Biochemist: The site on this gastropod CB1 cannabinoid receptor-interacting protein 1 is a stretch of strands and loops where valine, leucine and phenylalanine lie among threonines and charged groups. How can a minibinder cover the greasy parts while satisfying the polar ones?

The target sequence is: MENFKVTFSIKRQDTDEPVVHKVDGQRFARCHTVKLNVNTTYTINITIRPELVLRGLHIQGEKLEFTRIKPDKIEDDGSRFQAAWTSTGCTINKSGDRKDIVVLLEFDNLITMTTSIQVKFYEDKESNHAKWGNPLHTIEYDCGVKEGQTFVDIIKEKYF

The 64-residue starting binder is: NKKEKKKEKKEIIRIIIEILNEIIRILEEYLESGGISSEEKEIAKKLKIAATQAQIELQQMLRQ

A model of the two together, with the target as the first chain:
């Protein structure tokens, strides 16, 4: 398990639409902000290439149940996992503020990957402002693990 | 020299990240142990989030 690629995607469960993001410049810790609603259920898709076993998925400290999704083609060398996450306990951002949500993935041999996503939370009924931005199809992480290390190095991170 | 000290600092940061990994594993084991109150569960979850966030920040320091 030395170099691999992880993708993370997030869509509203009720509409199957991708969430949106915007570029915030240098005002905040990250230049991309994902727009989410509170008390809203999202479908999470994780892909890993080449294939790895996913042993755990955690968002905001909550361990999620996930299902491995069969590849469309037998020759596909990746793995895909799907889960539902609800933004319970998340609160609406103060004006001009951003929050982080933390994502933790567990693999075999006690290897873990941790990353954060910068978010603006809107009230659950707010659809106009929460949909203003560019569709976020995936976040792609280029990953590596050094010999003897139990945490994943994220070499590169791209929003598509 | 500056190169050697920078390498030593990064190795210390990697060790701290490994310790935070172990803390996160212990917290998850505690959360799954059963018989804990909802208050204990909330405290452990908050600690897990904080440890995860600290690890992320330390990983960003390694990229400098």
């Amino acid at each position: 398990m030395e170099n691999f690629k992880v993708t993370f995607s997030i869509k509203r469960q009720d509409t199957d639409e991708p969430v949106v993001h915007k570029v915030d410049g240098q005002r905040f810790a990250r230049c991309h902000t994902v727009k989410l609603n509170v008390n809203t259920t999202y479908t999470i898709n994780i892909t890993i290439r080449p294939e790895l076993v996913l042993r755990g998925l955690h968002i905001q400290g909550e361990k999620l149940e996930f299902t491995r999704i069969k590849p469309d083609k037998i020759e596909d060398d990746g793995s895909r996992f799907q889960a539902a996450w609800t933004s319970t306990g998340c609160t609406i951002n103060k004006s001009g503020d951003r929050k982080d949500i933390v994502v933790l993935l567990e693999f075999d041999n006690l290897i873990t990957m941790t990353t954060s996503i910068q978010v603006k939370f809107y009230e659950d009924k707010e659809s106009n402002h929460a949909k203003w931005g560019n569709p976020l199809h995936t976040i792609e992480y280029d990953c590596g693990v050094k010999e003897g290390q139990t945490f994943v190095d994220i070499i590169k991170e791209k929003y598509f | 020299n500056k190169k050697e000290k920078k390498k030593e600092k990064k190795e210390i940061i990697r060790i701290i990240i490994e310790i935070l990994n172990e803390i996160i594993r212990i917290l998850e084991e505690y959360l799954e142990s059963g018989g804990i109150s909802s208050e204990e569960k909330e405290i452990a979850k908050k600690l897990k989030i904080a440890a995860t966030q600290a690890q992320i920040e330390l990983q960003q320091m390694l990229r400098q």

Structural biologist: It starts with two helices against the site. Helix 1 reaches the target's Phe151, Thr150 and Leu110, while helix 2 runs from the target's Gly61 across Val102 and Thr114. Every structure and binding outcome here is a model's prediction, and none is an experimental finding.

Biochemist: Take that as the working design. True or false: R25I, I49Y and R63W together would boost its affinity.

Structural biologist: False; predicted affinity falls sharply. Binder positions 25 and 63 still touch the target but lose hydrogen bonds to its backbone at Leu110 and Ile154. Tyr49 hydrogen-bonds to the target's Gln60, but both it and binder Lys45 lose contact with Gly61. The blame cannot be divided among the edits.

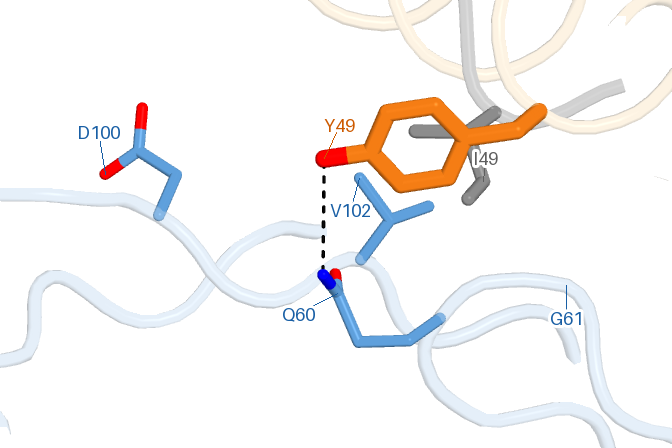
I49Y beside target Gln60, Gly61 and Val102, with the old side chain gray, the new one orange and target residues blue. Throughout, dashed lines are the polar contacts of just the one model drawn; a bond that most other predictions lack is treated as absent in the text.

Biochemist: How do E18M, T52K and I56L alter the way the binder recognises the target?

Structural biologist: Predicted recognition becomes far worse, and the binder cannot be placed reliably. Originally, its Glu18 hydrogen-bonds to the target's Thr150, while its Thr52 and Ile56 cover Val102 and Thr114. Burying a lysine there could be costly, but that is only an inference.

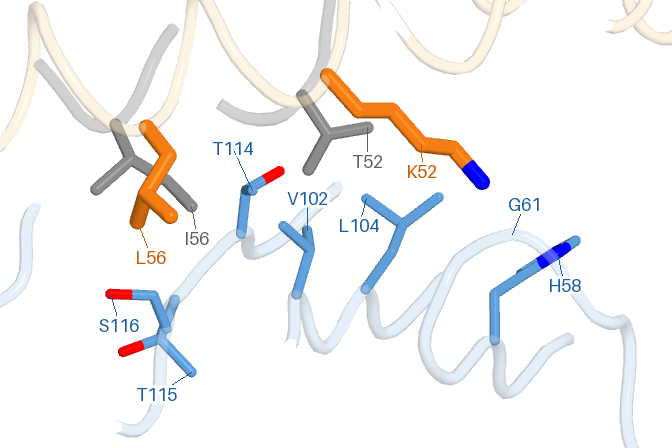
I56L and T52K near target Val102, Leu104 and Thr114.

Biochemist: How would N21T change engagement with the target?

Structural biologist: Predicted engagement is about the same. Binder Asn21 hydrogen-bonds to the target's Thr112 and Thr150, whereas threonine simply rests against Thr112. Those bonds may be worth little more than bonds to water. The starting sequence remains the working design.

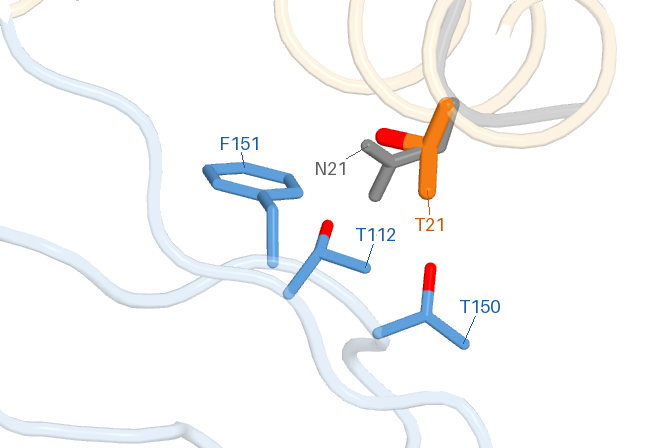
N21T beside target Thr112, Thr150 and Phe151.

Biochemist: True or false: K48N would raise affinity.

Structural biologist: False; predicted affinity goes down. The binder's Lys48 lies along the target's His58 and Gly61, hydrogen-bonding to the histidine and the glycine backbone. Asparagine keeps none of this, probably because it is too short.

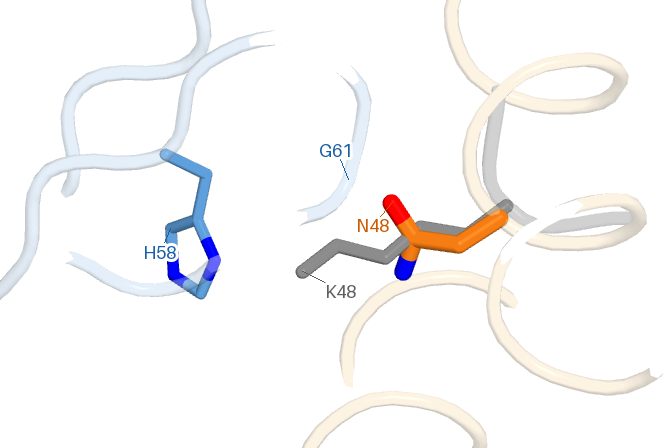
K48N near target His58 and Gly61.

Biochemist: What does E28I do to recognition?

Structural biologist: It improves in the prediction, and this variant becomes the working design. Glu28, on helix 1, touches the target's His58. Isoleucine keeps that contact and reaches the target's Glu106, while binder Glu32 settles against target Lys63. Replacing a negative charge near Glu106 with a nonpolar surface plausibly helps.

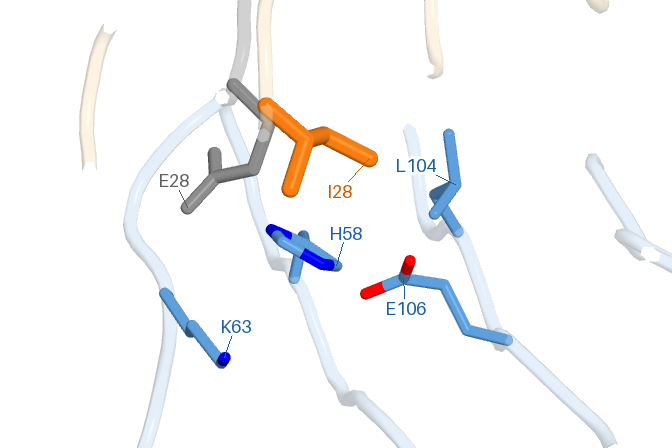
E28I among target His58, Lys63, Leu104 and Glu106.

Biochemist: How would L31K change engagement?

Structural biologist: The model leaves it essentially unchanged. Binder Leu31 has no lasting hold on the target. Lys31 and binder Lys45 both form salt bridges with the target's Glu62, but the bridge from binder Glu32 to target Lys63 disappears. The exchange may cancel out, and Leu31 stays.

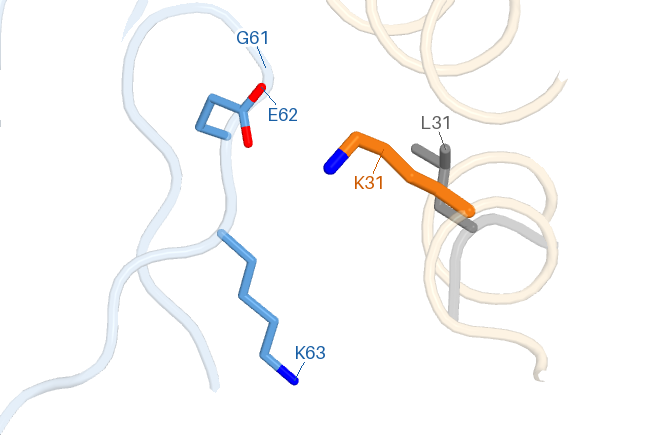
L31K near target Gly61, Glu62 and Lys63.

Biochemist: True or false: I28R, K45S and I49T would boost affinity.

Structural biologist: False; computed affinity drops steeply. Binder Arg28 pairs with the target's Glu106 but leaves His58. On helix 2, Ser45 and Thr49 lose the contacts their larger predecessors make around the target's Gln60, Gly61 and Val102. New salt bridges apparently cannot repay the lost coverage, though no edit is isolated.

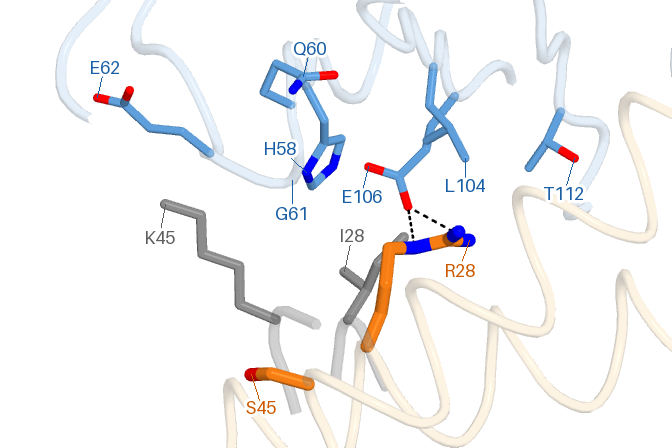
I28R and K45S near target His58, Gly61 and Glu106.

Biochemist: How do E32T, Q59L and R63V alter recognition?

Structural biologist: It is predicted to worsen. Binder Thr32 only grazes the target's Lys63, losing the salt bridge, and binder Val63 gives up arginine's hydrogen bond to the target's Ile154 backbone. Leu59 touches target Phe151 much as glutamine does, so I suspect the lost polar links.

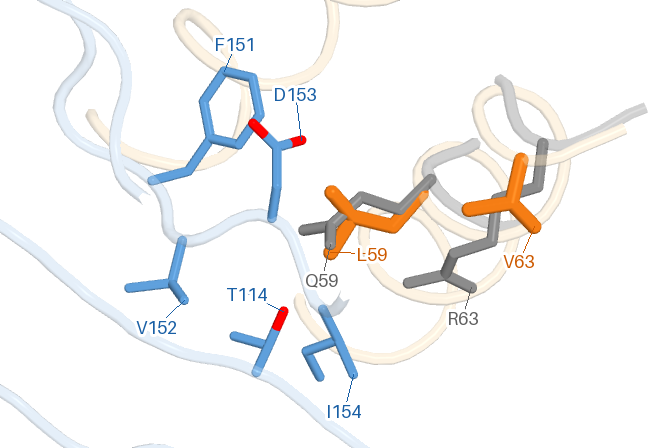
Q59L and R63V near target Thr114, Phe151 and Ile154.

Biochemist: How would N21T, T52I and I56V change engagement?

Structural biologist: They strengthen it in the model, and all three join Ile28 in the working design. Binder Ile52 keeps threonine's contacts with the target's Val102 and Thr114 and adds Leu104. The smaller Val56 retains target Thr114 and Thr115 but releases Val102 and Ser116. Binder Thr21 touches target Thr150, although positions 18 and 21 lose their hydrogen bonds. N21T alone is neutral in the starting design, so the gain may come from a better nonpolar fit along helix 2, but these edits are not separated.

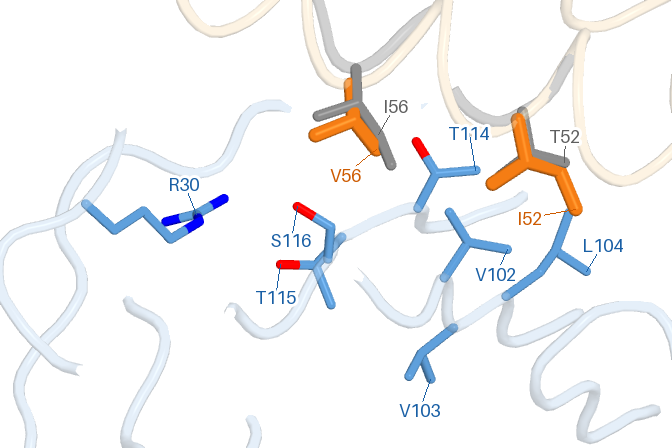
I56V and T52I beside target Val102, Leu104, Thr114 and Thr115.

Biochemist: True or false: K9M would boost affinity.

Structural biologist: False; predicted affinity stays level. Neither side chain at this early position in helix 1 makes a lasting contact with the target, so Lys9 remains.

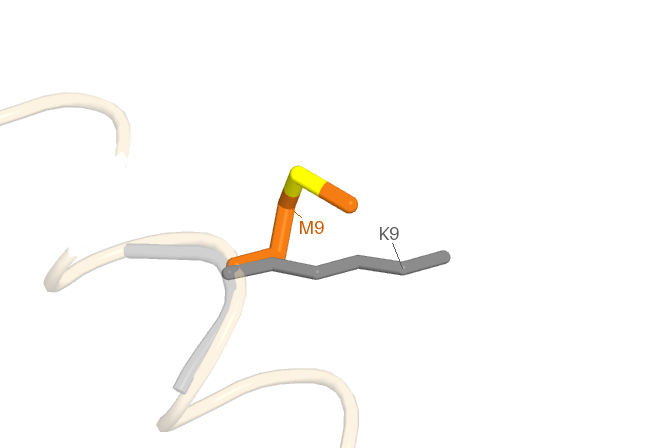
K9M, with no target residue close enough to draw.

Biochemist: How do R14Q, Q55K and Q60I affect recognition?

Structural biologist: Predicted recognition hardly moves, and none is kept. Binder Arg14 touches the target's Phe151, hydrogen-bonds to Gln149 and pairs with Asp153, but also sits near the positive Lys146. Glutamine gives up the attractions and the repulsion, which may offset each other. Binder Lys55 shifts a hydrogen bond from target Thr114 to Thr112, and binder Ile60 just brushes target Arg30.

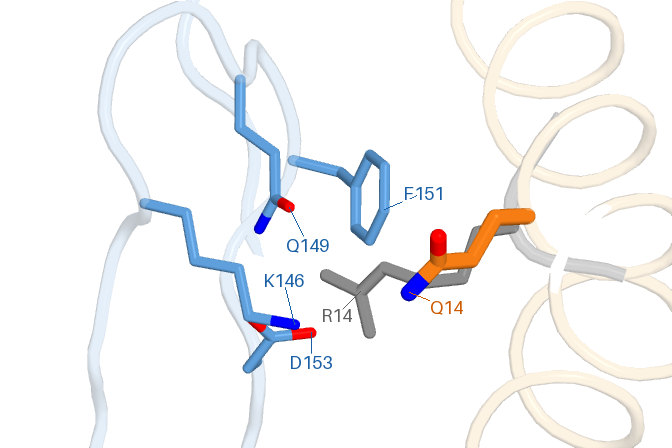
R14Q near target Lys146, Gln149, Phe151 and Asp153.

Biochemist: What would I17M do to engagement?

Structural biologist: The computed result is about the same. Both side chains lie against the target's Phe151, suggesting that either medium-sized hydrophobe serves. Binder Glu18 regains hydrogen bonds to target Thr150 without clear benefit, and Ile17 stays.

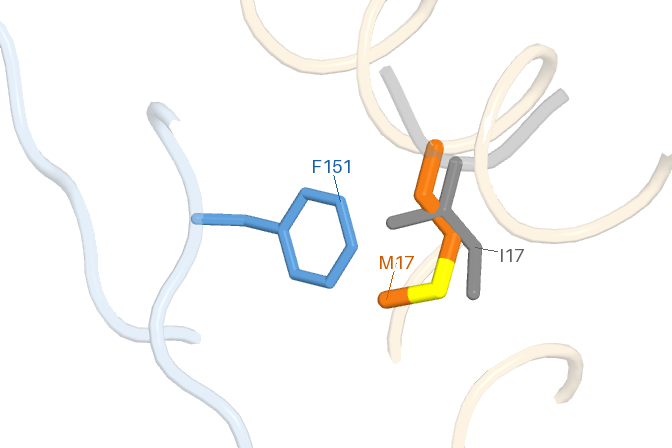
I17M beside target Phe151.

Biochemist: True or false: R25L would increase affinity.

Structural biologist: False; expected affinity holds steady. Binder Arg25 leans on the target's Leu110, while leucine only skims Leu110 and Thr112. That contact seems to contribute little, and the edit is not adopted.

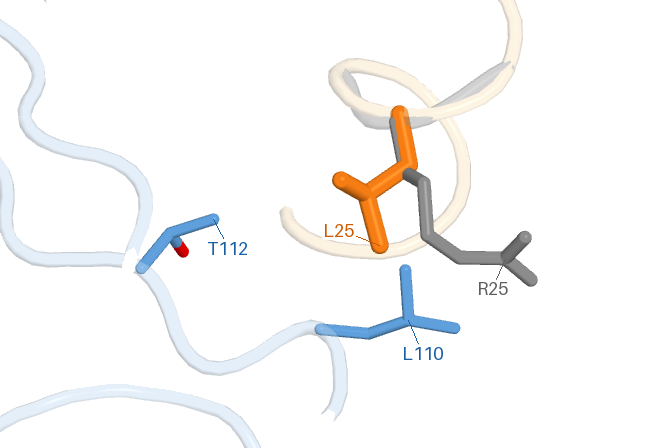
R25L near target Leu110 and Thr112.

Biochemist: How does I26A alter recognition?

Structural biologist: It is effectively unchanged in the prediction. Neither residue at binder position 26 engages the target, and the working design keeps isoleucine.

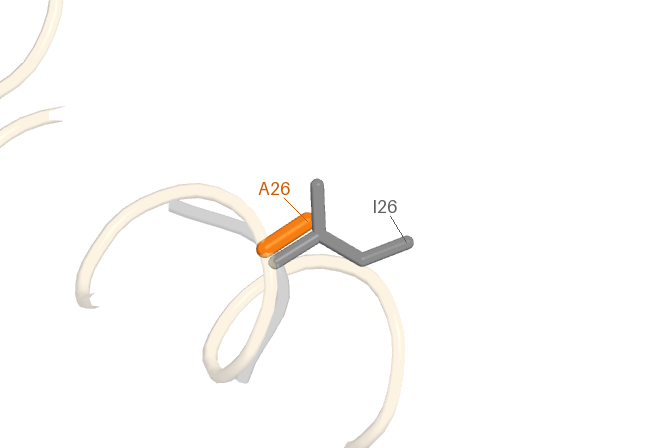
I26A, with no target residue within drawing range.

Biochemist: How would I17W, E18M and I52N change engagement?

Structural biologist: They weaken it greatly in the model. Binder Trp17 loses the target's Phe151, while Met18 maintains its contact with that ring. Binder Asn52 still touches target Val102, Leu104 and Thr114, but now sets a polar amide against largely nonpolar neighbours, probably at a cost in shed water. Any of the edits could contribute.

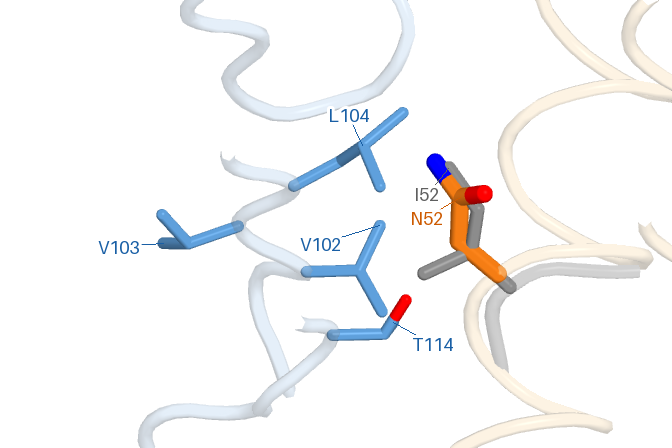
I52N beside target Val102, Leu104 and Thr114.

Biochemist: True or false: E18F, Q55E and Q59Y would boost affinity.

Structural biologist: False; modelled affinity is about level, so none is kept. Binder Tyr59 trades a hydrogen bond to the target's Thr114 for bonds to Asp153 and the Ile154 backbone, and touches Phe151. Binder Glu55 still bonds to Thr114, but Phe18 meets Phe151 only lightly, and binder Glu57 approaches the similarly charged target Asp100. Gains and losses may balance.

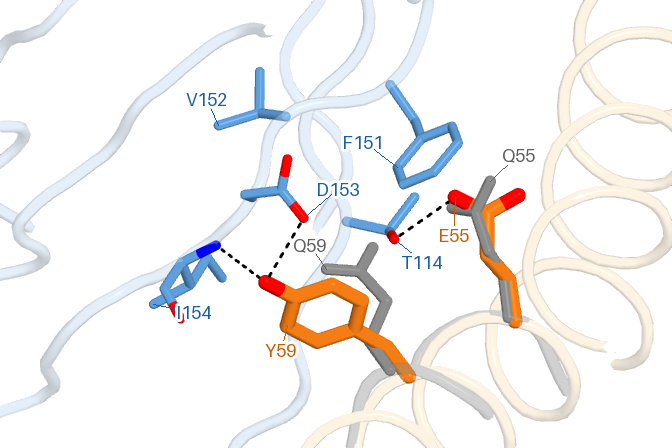
Q59Y and Q55E near target Thr114, Phe151, Asp153 and Ile154.

Biochemist: How do R14Q, E18D and Q55R alter recognition?

Structural biologist: Predicted recognition is much the same, and the working design stands. Binder Gln14 loses arginine's contacts, and the shorter Asp18 scarcely reaches the target's Phe151. Binder Arg55 spreads over target Thr112, Thr114 and Phe151, hydrogen-bonding to both threonines, which may compensate.

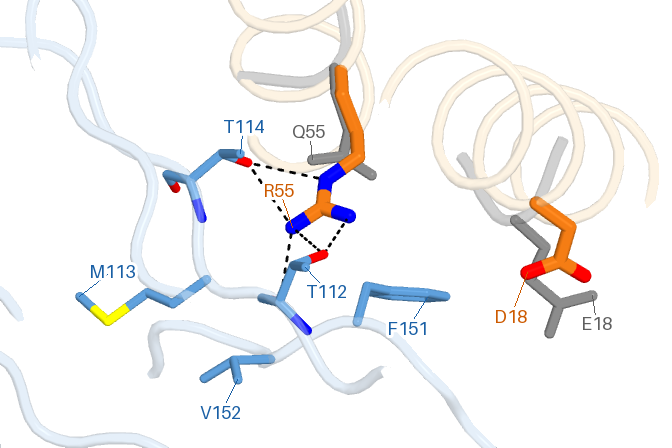
Q55R and E18D near target Thr112, Thr114 and Phe151.

Biochemist: Which design comes out best overall?

Structural biologist: The one carrying N21T, E28I, T52I and I56V. Its predicted binding is far better than the start's, and its interface is modelled with confidence.

Its sequence is: NKKEKKKEKKEIIRIIIEILTEIIRILIEYLESGGISSEEKEIAKKLKIAAIQAQVELQQMLRQ

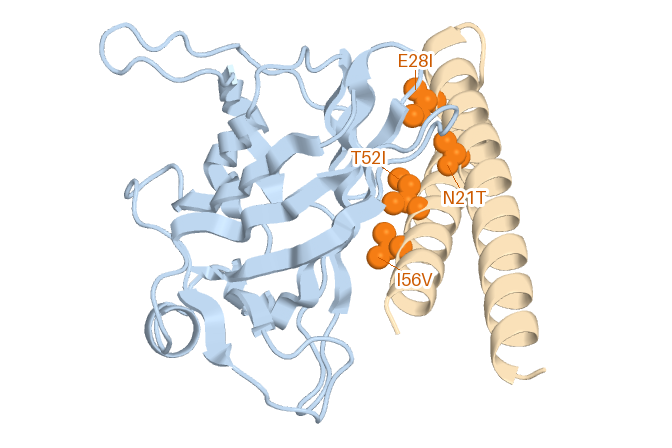
The final complex, with the target pale blue, the binder pale orange and side chains that differ from the start as orange spheres.

Biochemist: So what does this target want from a binder?

Structural biologist: The predictions favor branched nonpolar side chains over its strands: binder Ile28 against the target's His58, and Ile52 across Val102, Leu104 and Thr114, accompanied by Val56. They also favor the long reach of binder Lys48 to target His58 and Gly61. Positions 28 and 48 have the clearest evidence, because single edits there change the outcome.

Grouped edits suggest, less firmly, keeping binder Lys45 and Ile49 against the target's Gly61 loop, Glu32 paired with target Lys63, and Arg63 bonded to the target's Ile154 backbone. Binder position 17 accepts isoleucine or methionine against target Phe151, and position 55 tolerates several long polar side chains near target Thr114. Binder positions 9, 21, 25, 26 and 31 are indifferent to the single substitutions tried.

The predictions argue against shortening Lys48 and, more tentatively, against lysine or asparagine at 52, tryptophan at 17, methionine at 18, and tyrosine or threonine at 49. Avoid giving up close nonpolar contact for an extra salt bridge or hydrogen bond, since such bonds bring no reliable predicted gain here.